# A nanobody against a fig TF-B3 domain protein

A glutamate projects from a strand of the TF-B3 domain-containing protein of Ficus carica, offering a negative charge beside a largely hydrophobic surface. This site is the target of a 124-residue nanobody. All structures and effects described here come from comparing computed models, and none has been measured.

Target sequence: MSLILSSKALTGNDLKERFTVPTMWLDENWPEIGYNCKIELKVVHQVTMDIDKCYKFVLSTRDGTYKKPVFECKGWQQFVKDNDLHVDDVVYFGKKEGQNHYTIMVERKYV

Starting nanobody: QVQLQESGGGLVQTGGSLRLSCKASGRTFNIRFMAWSRQAPGKQREFVASISSRNGYTYYSGSVKGRFTVSRDNAKETVYLQMNDLKPEDSAVYYCAALQFTPSGGLLVAKYYWGRGTQVTVSS

Residues are numbered sequentially along each chain, without an antibody numbering scheme. The glutamate is target Glu107, met by the binder's Arg32 in CDR1 and Arg54 in CDR2. The binder's CDR3 runs along the target's N-terminus, making backbone hydrogen bonds to Met1, Leu3 and Leu5, while its framework faces the target loop from Val47 to Asp50.

Every substitution is in the binder. Each mutant is compared with the baseline, the best design up to that point.

## 1. p.Tyr112Glu

In CDR3, p.Tyr112Glu is predicted to be harmless, though no improvement. The tyrosine lies against target Thr48, Met49 and Met105, and its backbone bonds to Met1. Glutamate gives up target Met1 and Met105 but hydrogen-bonds to the Met49 backbone, which may offset the loss. The baseline is unchanged.

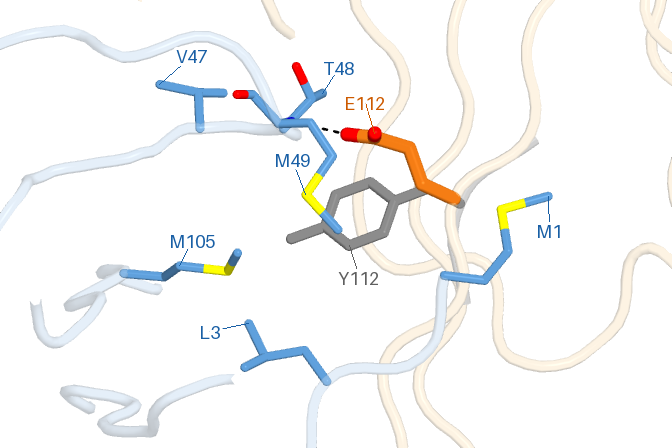
p.Tyr112Glu near target Met1, Thr48, Met49 and Met105, with the old side chain gray, the new one orange and target residues blue. Each close-up shows one of several predicted models, with close polar atoms joined by dashes; some don't hold up in repeat predictions, and the text doesn't count them.

## 2. p.Arg32Met and p.Tyr57Ile

Together, p.Arg32Met in CDR1 and p.Tyr57Ile in CDR2 are expected to reduce affinity sharply. Arg32 hydrogen-bonds to target Tyr92 and forms a salt bridge with Glu107, whereas uncharged methionine only grazes them. Isoleucine still touches target Arg108 and Val111 but lacks the tyrosine's hydrogen bond to Arg108. The framework's polar links to target Asp50 also disappear. Neither substitution can be blamed alone, and both are dropped.

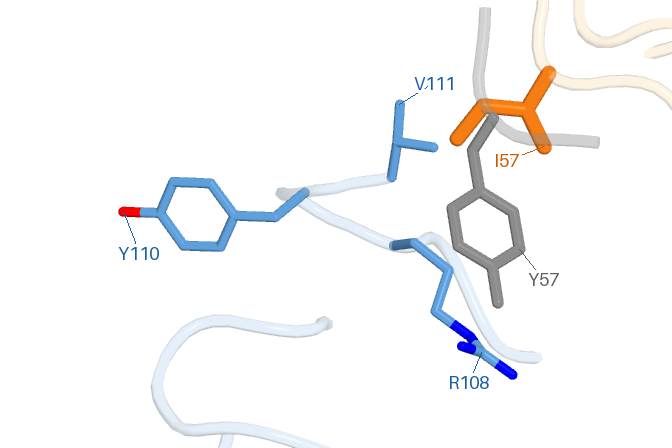
p.Tyr57Ile beside target Arg108 and Val111.

## 3. p.Asn55Asp

The CDR2 substitution p.Asn55Asp is predicted to improve binding. Asparagine bonds to the backbone of target Arg108 and Lys109 and touches Val111. Aspartate keeps only the Arg108 bond and now rests against that residue. A negative charge plausibly suits this basic stretch, although no salt bridge appears. The binder's Phe33 also gains contact with target Val47 and Met105. This mutant becomes the baseline.

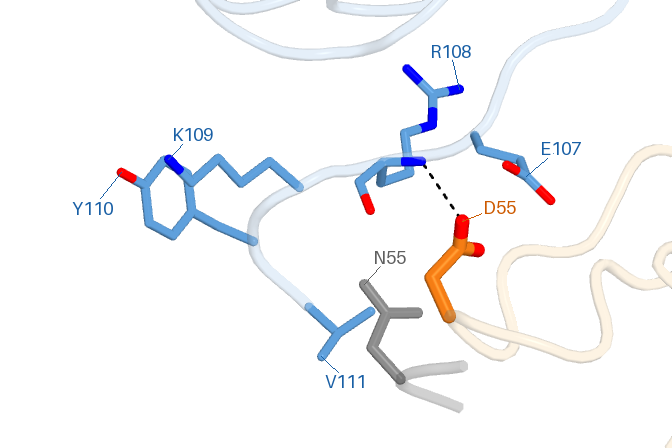
p.Asn55Asp beside target Arg108, Lys109 and Val111.

## 4. p.Ala110Val

With p.Ala110Val in CDR3, the prediction is severely impaired binding. Alanine sits against target Leu5 and bonds, backbone to backbone, with Leu3. Valine preserves both interactions and adds side-chain contact with Leu3, but the nanobody settles in a different position. A branched side chain may be hard to accommodate where two backbones pair so closely. Alanine stays.

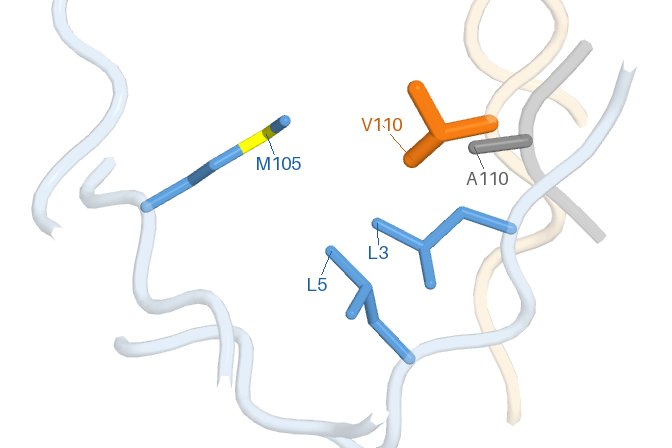
p.Ala110Val next to target Leu3, Leu5 and Met105.

## 5. p.Phe33Tyr and p.Tyr57Trp

Combining p.Phe33Tyr in CDR1 with p.Tyr57Trp in CDR2 is predicted to be very harmful. Phe33 spans target Val47, Met105 and Glu107. Tyrosine retains only Val47 and adds a hydrogen bond to the Val106 backbone. Tryptophan reaches target Asp84 and stays against Arg108, but without the former hydrogen bond. Either enlarged ring could be responsible, and neither is kept.

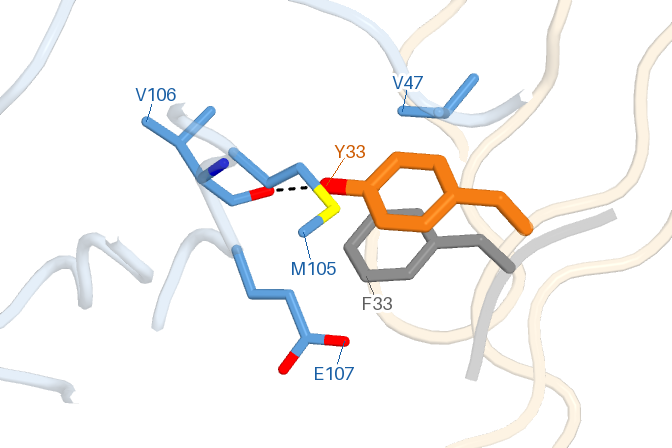
p.Phe33Tyr among target Val47, Met105, Val106 and Glu107.

## 6. p.Leu107Ile and p.Ala110Val

The CDR3 pair p.Leu107Ile and p.Ala110Val is expected to reduce affinity greatly. Isoleucine contacts target Ile4 just as leucine does. Valine keeps the backbone bond to target Leu3 but loses Leu5, and the binder's Phe33 and Asp55 lose interactions too. Since valine alone has a similar predicted cost, it is the likelier cause. The baseline stands.

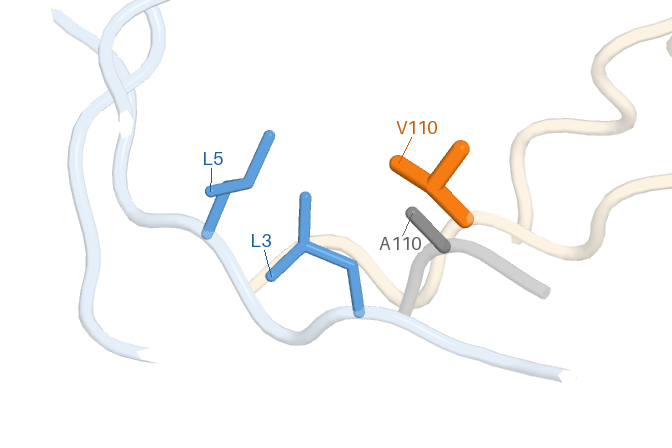
p.Ala110Val with target Leu3 and Leu5.

## 7. p.Tyr57His

Predicted binding is essentially unchanged by p.Tyr57His in CDR2. Like tyrosine, histidine lies against target Arg108 and hydrogen-bonds to it. Both offer a flat ring with a polar group, which may explain why the smaller residue serves equally well. With nothing gained, the baseline keeps tyrosine.

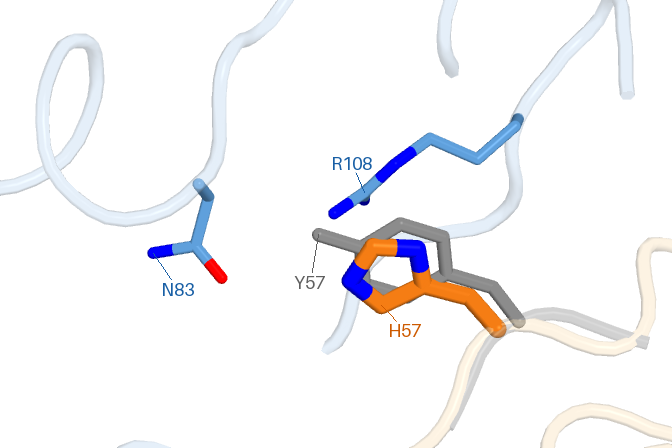
p.Tyr57His near target Asn83 and Arg108.

## 8. p.Arg32Asp

Reversing a CDR1 charge with p.Arg32Asp is predicted to impair binding drastically. Arginine engages target Tyr92 and Glu107, but the mutant cannot be placed reliably on the target, so its contacts are unknown. Repulsion between aspartate and target Glu107, added to the loss of the salt bridge, is a reasonable inference. Arginine is retained.

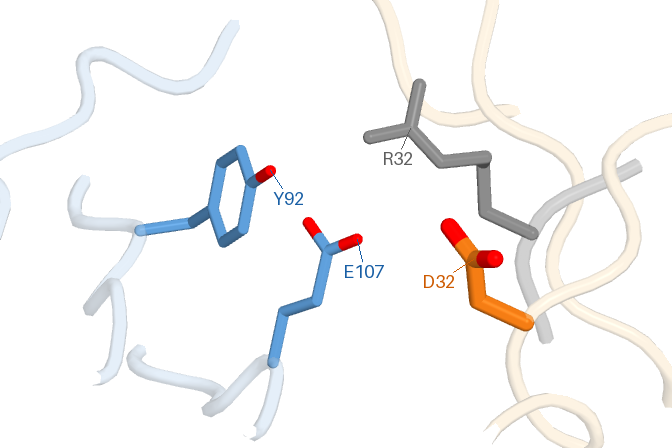
p.Arg32Asp with target Tyr92 and Glu107.

## 9. p.Ser53Ala and p.Leu107Lys

Made together, p.Ser53Ala in CDR2 and p.Leu107Lys in CDR3 are expected to enhance affinity. Neither serine nor alanine at binder position 53 touches the target consistently. Lysine preserves leucine's contact with target Ile4 and adds a salt bridge to Asp27, as its long hydrocarbon stem and charged tip allow. That is an attractive explanation, but an indirect contribution from alanine cannot be excluded. Both enter the baseline.

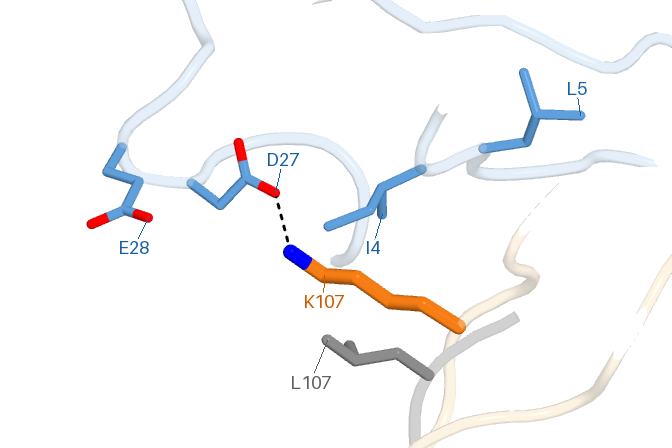
p.Leu107Lys near target Ile4, Asp27 and Glu28.

## 10. p.Ala110Val

On the updated baseline, p.Ala110Val is predicted to be harmful, though less so than before. Valine keeps alanine's backbone bond to target Leu3 and its contact with Leu5, and adds side-chain contact with Leu3. However, the binder's Tyr112 loses contact with target Met1, and its Tyr59 with Asn83. Extra bulk here again seems to disturb the fit elsewhere, and alanine remains.

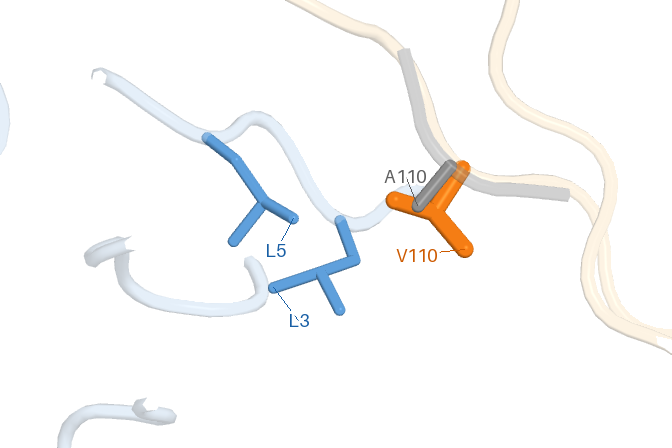
p.Ala110Val alongside target Leu3 and Leu5.

## 11. p.Asp55Tyr

In CDR2, p.Asp55Tyr is expected to reduce affinity. Tyrosine lies against target Arg108 and Lys109 but lacks aspartate's charge and its hydrogen bond to the Arg108 backbone. The binder's Tyr59 also lets go of target Asn83. Asparagine and aspartate both make that backbone bond, suggesting that a short polar side chain fits this spot. Aspartate stays.

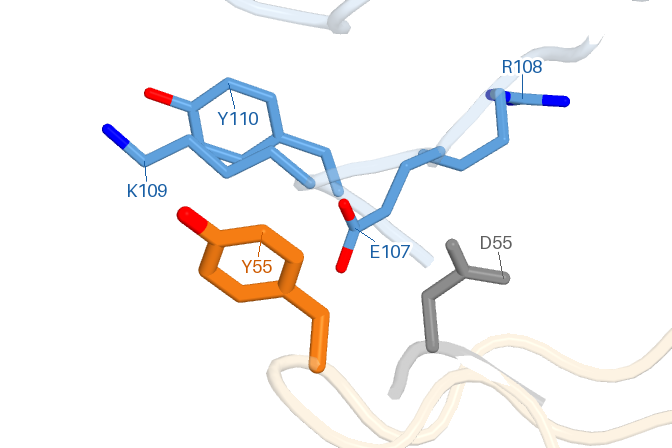
p.Asp55Tyr beside target Arg108 and Lys109.

## 12. p.Arg54Tyr

A large loss of affinity is predicted for p.Arg54Tyr in CDR2. In this baseline model the arginine only brushes target Glu107, while tyrosine makes fuller contact. Yet the binder's Arg32 loses its bond to target Tyr92, Phe33 leaves Glu107, and Ser37 no longer bonds to Asp50. The ring may displace its neighbors, and removing a positive charge near the glutamate may add to the cost. The substitution is discarded.

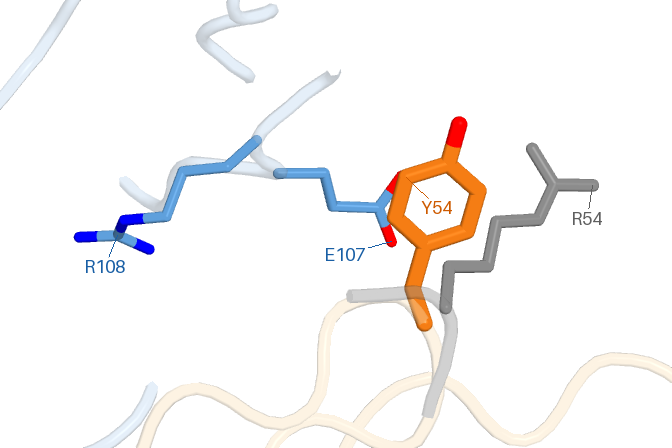
p.Arg54Tyr near target Glu107 and Arg108.

## 13. p.Tyr57Gln

The CDR2 substitution p.Tyr57Gln is predicted to impair binding substantially. Tyrosine rests against target Arg108, which glutamine scarcely reaches, and the more distant salt bridge from binder Arg45 to target Asp50 is lost. Given that histidine is tolerated, polarity alone appears insufficient, and a modestly sized flat ring probably matters. The baseline keeps tyrosine.

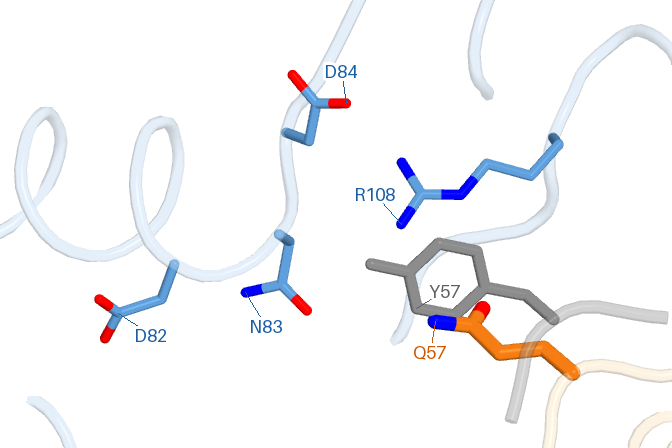
p.Tyr57Gln near target Asn83, Asp84 and Arg108.

## 14. p.Arg32Asn

In CDR1, p.Arg32Asn is expected to reduce affinity steeply. Asparagine makes neither arginine's hydrogen bond to target Tyr92 nor its salt bridge to Glu107, and the neighboring binder Phe33 loses target Val47 and Met105. Read alongside methionine and aspartate, this suggests a need for both reach and positive charge. Arginine stays.

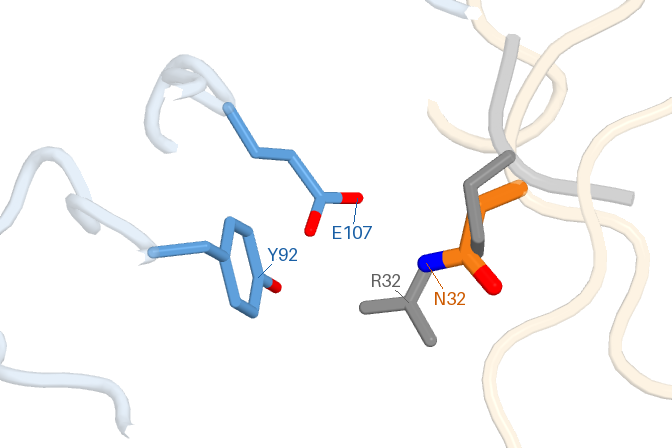
p.Arg32Asn facing target Tyr92 and Glu107.

## 15. p.Leu99Ser

Shortening a CDR3 side chain with p.Leu99Ser is predicted to be helpful. Leucine makes hydrophobic contact with target Val47 and Met105, which serine exchanges for a hydrogen bond to the Val47 backbone. The binder's Ala35 also comes into contact with target Thr48. A small polar residue may satisfy this loop's backbone while letting it nestle closer. This mutant becomes the baseline.

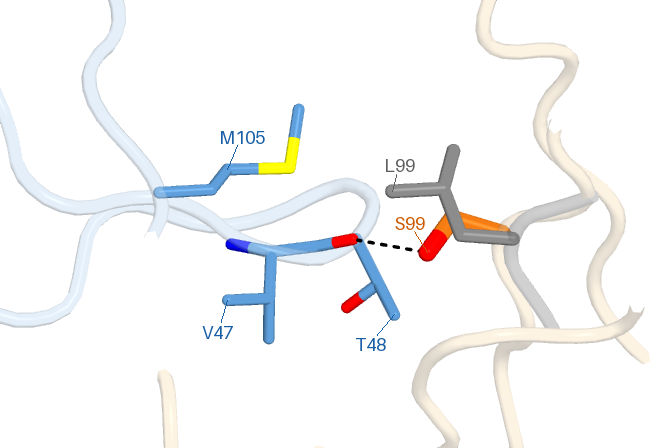
p.Leu99Ser near target Val47, Thr48 and Met105.

## 16. p.Phe33Met

The CDR1 substitution p.Phe33Met is predicted to be highly harmful. Of phenylalanine's partners, target Val47, Met105 and Glu107, methionine holds only Val47. The hydrogen bond from binder Ser99 disappears as well. Tyrosine shows the same narrowed contact in mutant 5, so the site seems to suit a plain phenyl ring specifically. Phenylalanine is kept.

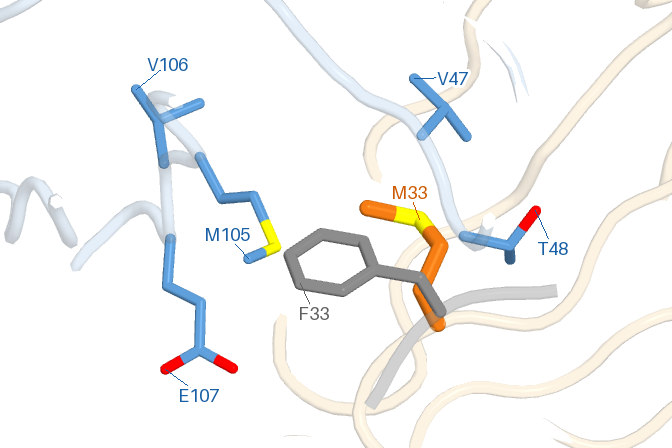
p.Phe33Met among target Val47, Met105 and Glu107.

## 17. p.Tyr112Glu

On this baseline, p.Tyr112Glu in CDR3 is predicted to impair binding. Glutamate again touches target Thr48 and Met49 and bonds to the Met49 backbone, giving up tyrosine's interactions with Met1 and Leu3. This time binder Ser99 also loses its bond to target Val47. The leucine present in mutant 1 has no such bond to lose, which may explain the different outcomes. Tyrosine stays.

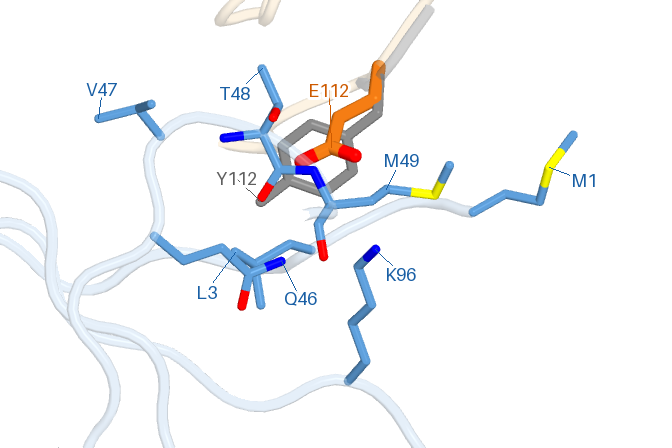
p.Tyr112Glu near target Met1, Leu3, Val47, Thr48 and Met49.

## The resulting design

The best design overall is mutant 15, carrying p.Ser53Ala, p.Asn55Asp, p.Leu99Ser and p.Leu107Lys. It is expected to have much higher affinity than the starting nanobody, and its interface is modelled with confidence.

Final nanobody: QVQLQESGGGLVQTGGSLRLSCKASGRTFNIRFMAWSRQAPGKQREFVASISARDGYTYYSGSVKGRFTVSRDNAKETVYLQMNDLKPEDSAVYYCAASQFTPSGGKLVAKYYWGRGTQVTVSS

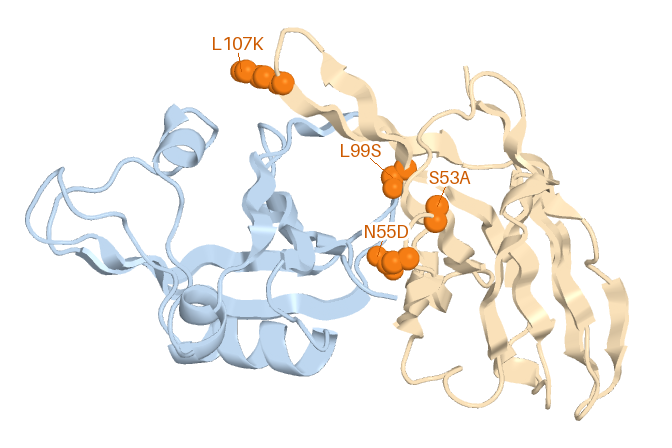
The final complex, with the target pale blue, the binder pale orange and the side chains that differ from the start as orange spheres.

## What this target wants from a binder

Around target Glu107, the predictions favor arginines at binder positions 32 and 54, with Phe33 spanning target Val47, Met105 and Glu107. Beside target Arg108, they favor a short acidic residue at binder position 55 and tyrosine or histidine at 57.

Along the target's N-terminus, the favored arrangement is backbone pairing through binder Leu108, Ala110 and Tyr112, with position 110 kept small. Lysine at binder position 107 lies against target Ile4, but it is tested only together with Ala53, and its salt bridge to target Asp27 is absent from the final model.

At the target's Val47 loop, the predictions prefer a small hydrogen-bonding residue at binder position 99. The binder's Ser37 and Arg45 hold target Asp50, and its Phe101 covers target Leu5, Tyr92 and Met105, although these positions are never varied.

The predictions argue against removing either arginine near target Glu107 or replacing binder Phe33. They also disfavor tyrosine at binder position 55, glutamine at 57, valine at 110 and, once Ser99 is present, glutamate at 112. Throughout, they reward a new contact only when the rest of the interface largely holds.